Side-chain substitutions in a minibinder against a Helicobacter pylori SEL1-like repeat protein

The target was a SEL1-like repeat protein from Helicobacter pylori, possibly a single domain of it, and the binder was a 94-residue minibinder.

Target sequence: MNGDRVKQDSKKAVALFEKACKLGYKEVCEMVTYKGLCELGHKEACEIFSLEVLCRLSDLKACAMSYDKKKP

Starting binder: PSSLKFKSLKEALEKVEEKIESISKSKLSDIEKIEDNALLMVYYIIQAKKLISKKKTKKLSKKFRKIYLEAIKNKSAKEFKKEFIKAMKKAVKD

The site was mostly helical, with nonpolar target residues such as M31, F49, V53, L54 and L57 flanked by the charged E27, K35, E39 and D59. The starting binder met it through its second and third helices. All structures and binding effects here are model predictions, not experimental findings. Each candidate was made from and compared with the parent, the best design up to that point, and all substitutions were in the binder.

1. L40→I/R65→L sharply decreased predicted affinity. In the parent, R65 lay against target L54 and D59 and hydrogen-bonded to the backbone of L57 and S58, while binder L40 had no stable contact. The candidate could not be placed reliably. A leucine side chain cannot form those bonds, which was a plausible cause.

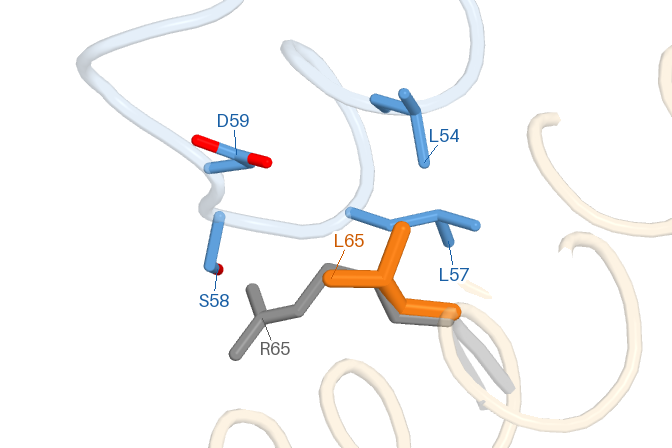
R65→L laid onto the parent's pose near target L54, L57, S58 and D59, with the old side chain gray, the new one orange and target residues blue. These views use one predicted model apiece and draw its polar contacts as dashes; the text follows the consensus of the predictions, so the two can differ.

2. With E32→D/A38→G/V42→D, predicted affinity decreased. V42 had sat among target V28, M31, V53 and R56, and A38 against F49 and V53. The binder took a different pose, in which D42 formed a salt bridge with target K35 and touched F49, while G38 and D32 had no consistent partner. The cost of burying a carboxylate may have driven the move.

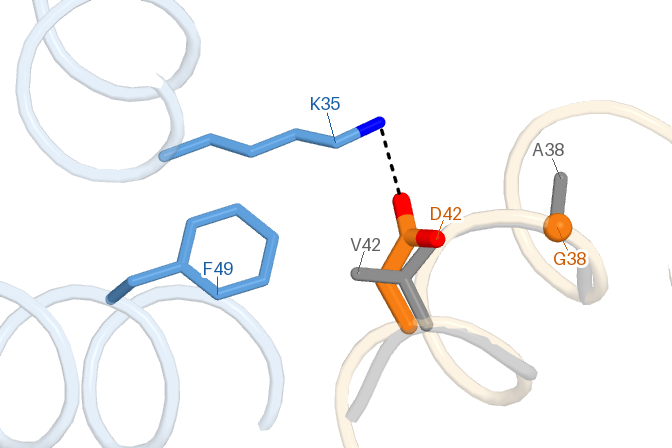
V42→D and A38→G near target K35 and F49, with the old binder laid onto the new pose.

3. R65→H/L69→F produced a large decrease in predicted affinity. The pose shifted, and H65 stayed against target L54 but traded arginine's backbone hydrogen bonds for one to D59. F69 lost the leucine's contact with target L54, so either substitution could have contributed.

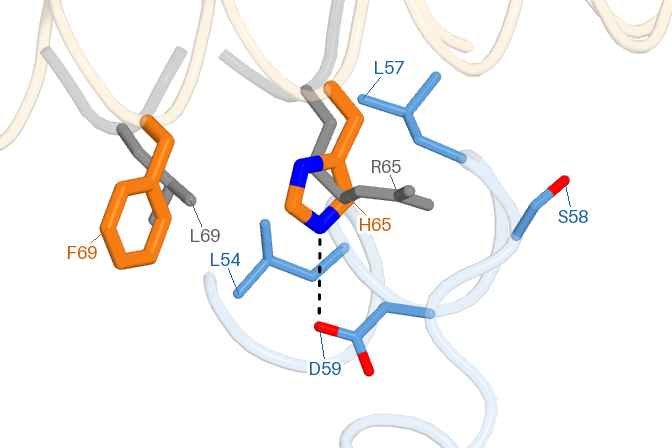
R65→H and L69→F with target L54, L57, S58 and D59.

4. L4→Q/K50→R left predicted affinity essentially unchanged, and the parent was kept. Q4, in a loop, gave up a marginal contact with target L23, and R50 did not retain the lysine's salt bridge to target E27. Binder D36 and A38 also lost some packing. That exposed ion pair apparently contributed little.

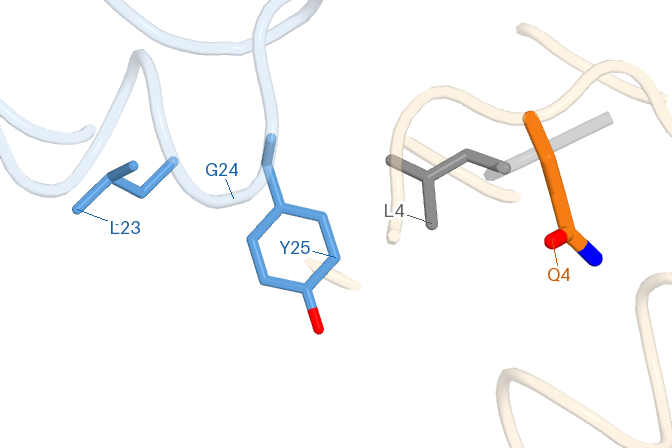
L4→Q with target L23, G24 and Y25.

5. Predicted affinity decreased steeply with A38→S/F64→H/Y68→M. In the parent, A38 touched target F49 and V53, F64 rested on L57, and Y68 covered V53 and L54 while hydrogen-bonding to S50. No dependable pose emerged. Adding polarity against this nonpolar patch while removing the tyrosine's ring and hydroxyl probably weakened it at several points.

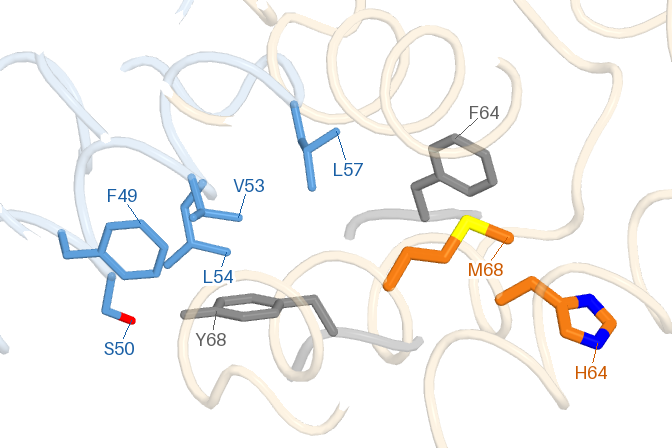
Y68→M and F64→H laid onto the parent's pose near target F49, S50, V53, L54 and L57.

6. Y43→R/R65→V/Y68→E decreased predicted affinity by a wide margin. Y43 had leaned on target Y25, and R65 and Y68 had held helix 3 against the surface around target L54. The candidate's placement was uncertain. Likely liabilities included the loss of arginine's hydrogen bonds and a new charge facing target V53 and L54.

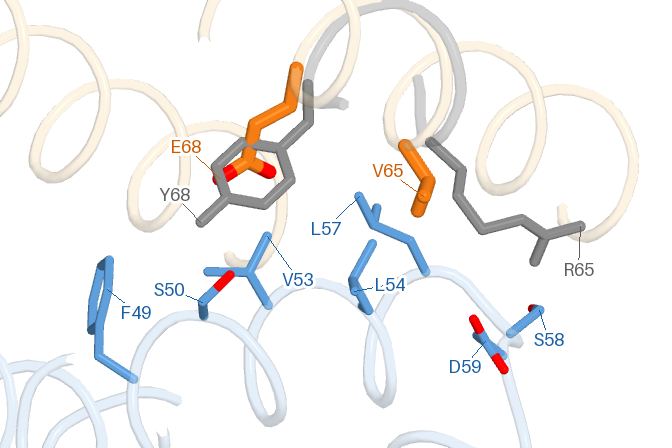
R65→V and Y68→E laid onto the parent's pose near target S50, V53, L54, L57 and D59.

7. For K19→L/R65→Y, the decrease in predicted affinity was large, and no reliable pose was found. Binder K19, in helix 1, had only grazed target Y25, making position 65 the likelier cause. A rigid tyrosine is probably a poor substitute for a flexible arginine that donates hydrogen bonds to backbone carbonyls.

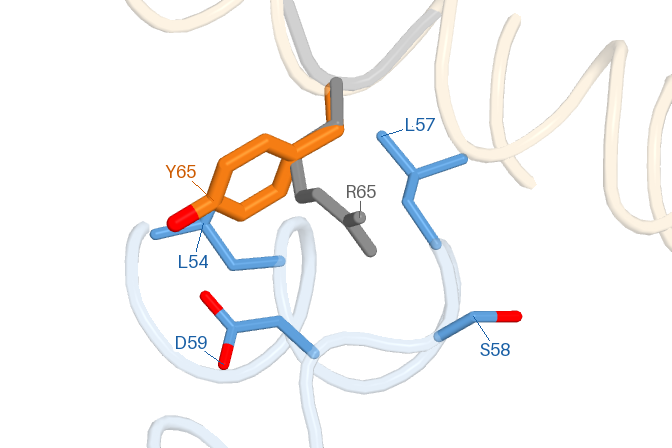
R65→Y laid onto the parent's pose near target L54, L57, S58 and D59.

8. I46→V/K50→G decreased predicted affinity. Both original residues had engaged target E27, whereas V46 lay against target Y25 and G50 made no lasting contact. Because candidate 4 lost the same salt bridge without penalty, the smaller side chain at 46 or glycine's tendency to loosen a helix seemed more likely explanations.

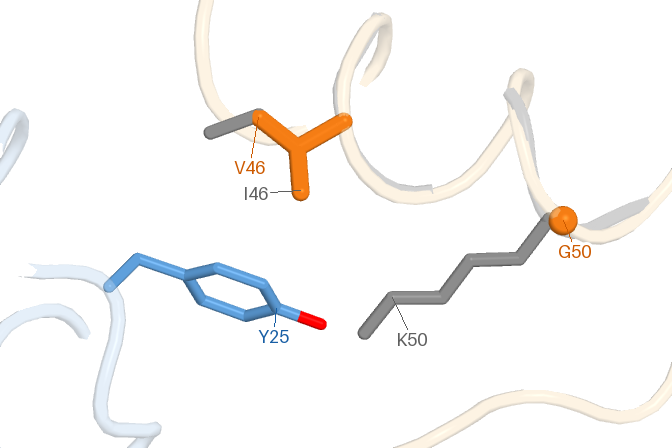
I46→V and K50→G near target Y25, with the old binder laid onto the new pose.

9. Under E35→Q/L39→R, predicted affinity decreased. Q35 kept its packing on target K35 and F49 and no longer placed a negative charge near target E39. R39 retained the leucine's contacts with target M31, V32 and F49 but not K35, and binder Y68 moved off L54. A charge in that mostly nonpolar setting may have outweighed the relieved repulsion.

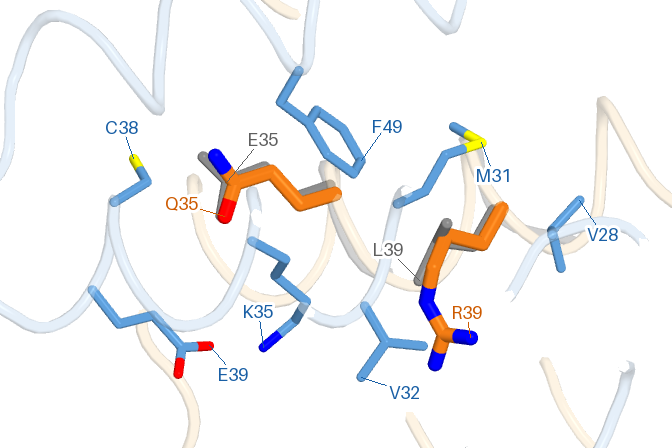
L39→R and E35→Q with target M31, V32, K35, E39 and F49.

10. Y43→L/I45→F/L69→V increased predicted affinity, and this candidate became the parent. Where tyrosine had met only target Y25, L43 also reached A20 and V28. F45 kept the contact with target L57, while V69 only brushed L54. Binder Y68 gained packing on target S50, although S61 left L57 and R65 lost its bond to S58. A better nonpolar fit at 43 was plausible, but no substitution was tested alone.

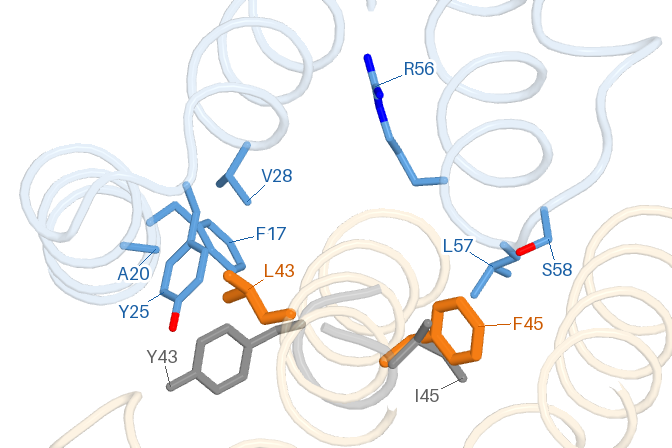
Y43→L and I45→F near target F17, A20, Y25, V28 and L57, with the old binder laid onto the new pose.

11. P1→E/L40→M/V42→L decreased predicted affinity. Position 1 stayed clear of the target, and M40 made firmer contact with target F17. L42 added target L57 to the valine's partners M31, V53 and R56, while binder M41 lost L57. The larger residue at 42 may have crowded its neighbor, offsetting the new packing.

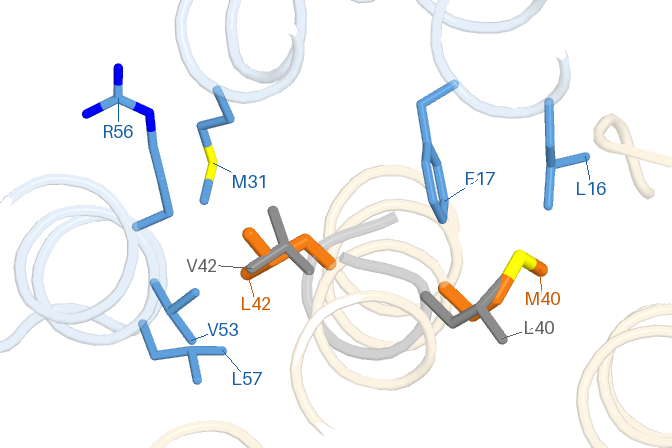
V42→L and L40→M with target F17, M31, V53, R56 and L57.

12. A large decrease in predicted affinity followed F64→L/R65→L. L64 still touched target L57, and L65 still lay against L54, L57 and D59, but the hydrogen bond to the L57 backbone disappeared. The pose shifted, and binder I46 left target Y25. Packing alone seemed unable to replace arginine's polar tip, although the lost ring at 64 could also have mattered.

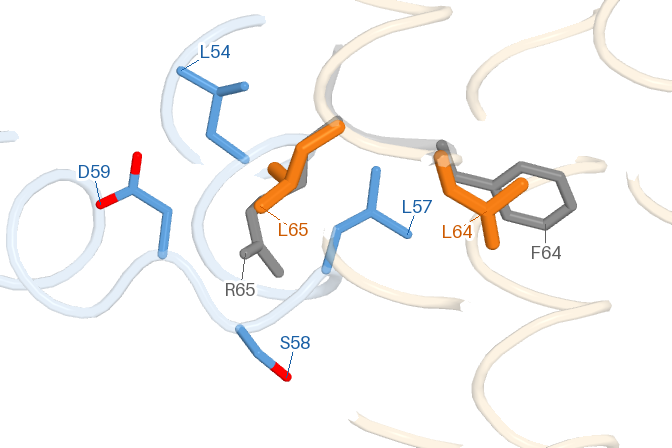
R65→L and F64→L with target L54, L57, S58 and D59.

13. With K5→I/L43→W, predicted affinity decreased. I5 lost only a faint contact with target Y25. W43, like the original tyrosine, rested on Y25 alone and gave up the leucine's contacts with target A20 and V28. This suggested a recess too tight for a large aromatic ring.

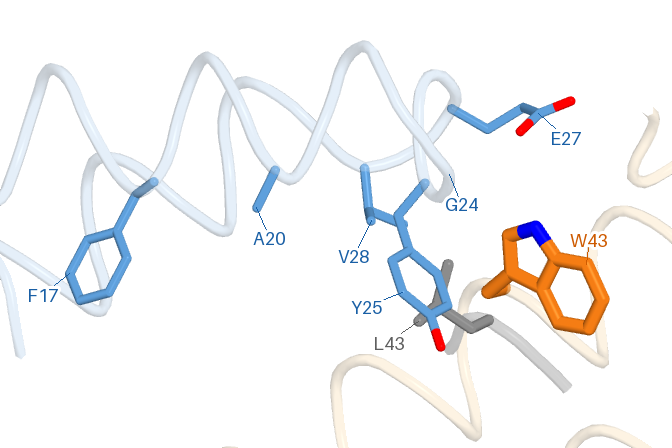
L43→W with target F17, A20, Y25 and V28.

14. E35→K/A38→L/F45→M decreased predicted affinity substantially. All three positions kept their packing partners: target K35 and F49 for 35, F49 and V53 for 38, and L57 for 45. Binder S61 regained target L57, and Y68 lost packing on S50. These contacts did not explain the result, though crowding at 38 or repulsion between the binder and target lysines was possible.

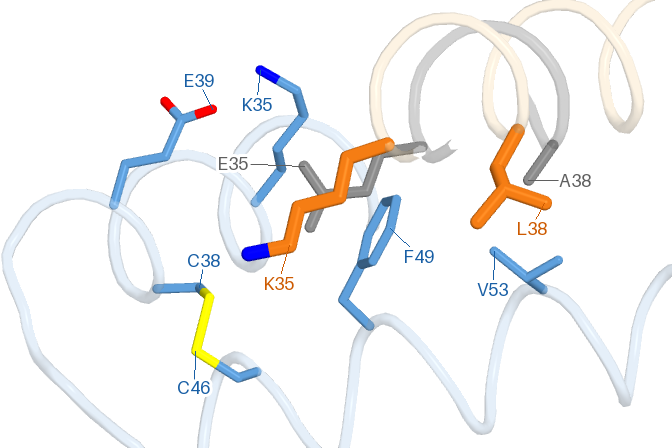
E35→K and A38→L with target K35, E39, F49 and V53.

15. Predicted affinity decreased markedly with L4→E/L39→R/Q47→D. L39 had nestled among target F17, M31, K35 and F49, whereas R39 only skimmed M31 and V32. E4 lost the leucine's contacts with target L16 and L23, and D47 kept a hydrogen bond to target Y25 but no longer packed there. As in candidate 9, replacing nonpolar contact with charge appeared costly.

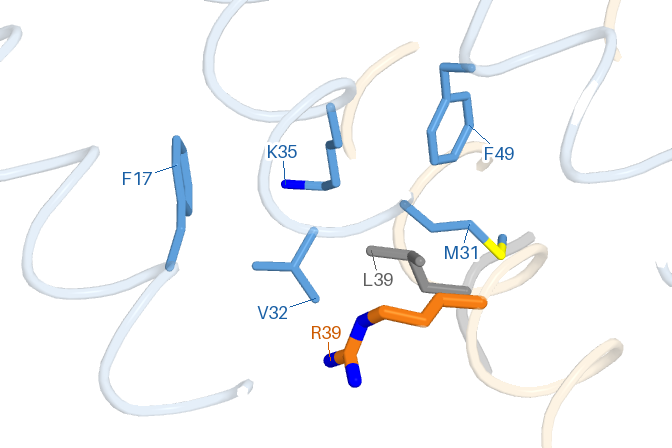
L39→R with target F17, M31, V32, K35 and F49.

16. K19→A/E35→Q increased predicted affinity, and both substitutions were carried forward. Q35 preserved packing on target K35 and F49 without the repulsion from target E39. Binder position 19 moved from target L16 to K12 and A13. Along helix 1, binder E18 gained a salt bridge with target K12, S22 met K12, and I23 met A13. The small alanine may have let this helix settle closer, though the two effects were not separated.

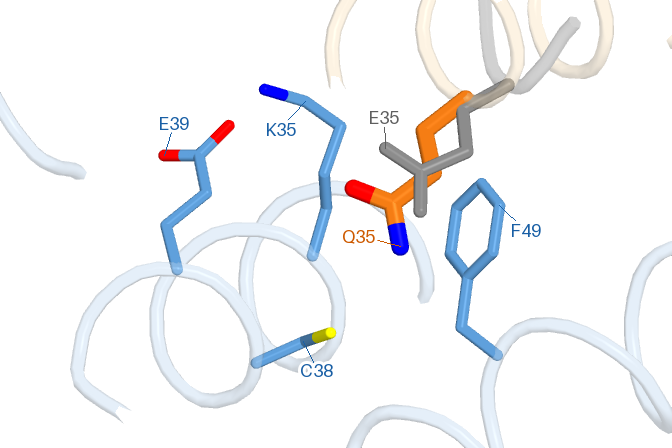
E35→Q with target K35, C38, E39 and F49.

17. K15→V/L28→E/K81→A made little difference to predicted affinity, and the parent was retained. Position 15 remained at the fringe of target L16, and position 81 stayed out of the interface. In a loop, E28 exchanged the leucine's packing on target V6 for a light touch on S10. These peripheral positions appeared tolerant.

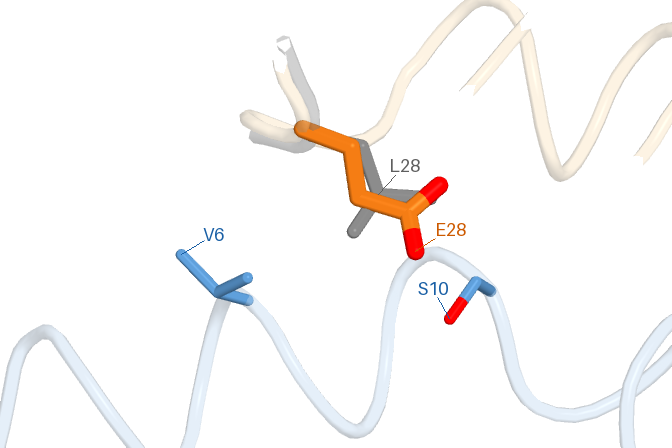
L28→E with target V6 and S10.

18. L39→W/M41→F caused a large decrease in predicted affinity. W39 kept target F17 and M31 and added V28, V32 and K35, but lost F49, while F41 lost the methionine's contact with L57. Binder A19, Q35 and D36 also lost packing. The bulky indole may have propped the surfaces apart despite touching more of the target.

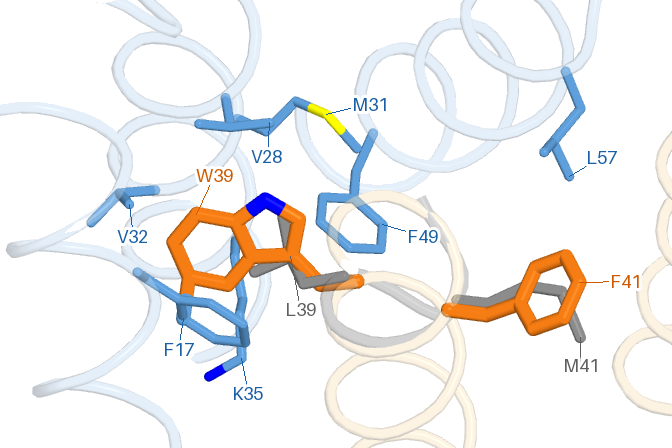
L39→W and M41→F with target F17, V28, M31, V32, K35, F49 and L57.

19. L4→V/L40→K/V42→I decreased predicted affinity. V4 lost the leucine's contacts with target K19, A20 and L23, and K40 left target F17 for a glancing contact with Y25. I42 added target V28 and L57, but the pose shifted and helix 1 lost its contacts with target K12 and A13. Extra central packing apparently did not make up for these losses.

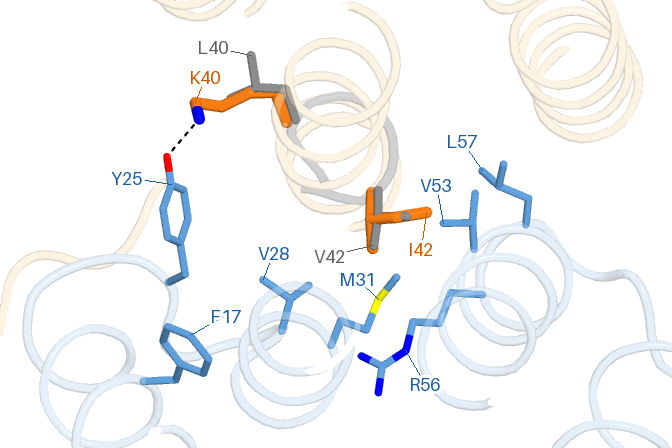
V42→I and L40→K with target F17, Y25, V28, M31, V53, R56 and L57.

The best design overall was candidate 16, which carried K19→A/E35→Q/Y43→L/I45→F/L69→V. Its predicted affinity was far higher than that of the starting binder, and its interface was modelled with confidence.

Final binder: PSSLKFKSLKEALEKVEEAIESISKSKLSDIEKIQDNALLMVLYFIQAKKLISKKKTKKLSKKFRKIYVEAIKNKSAKEFKKEFIKAMKKAVKD

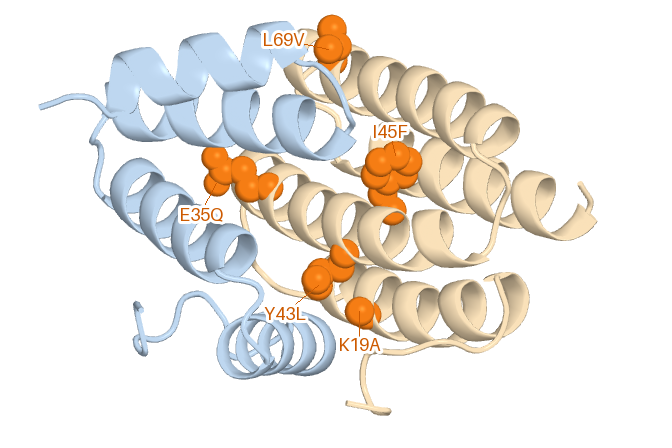
The final complex, with the target pale blue, the binder pale orange and side chains that differ from the start shown as orange spheres.

Because every candidate combined substitutions, preferences at single positions remained inferences. The predictions favored a closely fitted nonpolar face on binder helix 2: alanine at 38 against target F49 and V53, leucine at 39 against F17, M31 and F49, valine at 42 against M31, V53 and R56, and leucine at 43 against L16, F17, A20 and V28. Binder L40 covered target F17, while M41, F45 and F64 gathered around target L57.

On helix 3, the predictions favored arginine at 65, bonded to the target L57 backbone, and tyrosine at 68, bonded to target S50 and covering V53 and L54. Every candidate that replaced either had much lower predicted affinity. The best design also had neutral glutamine at 35, near target K35 and E39, and alanine at 19, with helix 1 lying against target K12 and A13.

The predictions argued against charge at binder positions 39, 40, 42 and 43, against larger side chains at 38, 39 and 42, against large aromatics at 43, and against glycine in helix 2. Added contacts were not favored when they came at the expense of neighboring ones.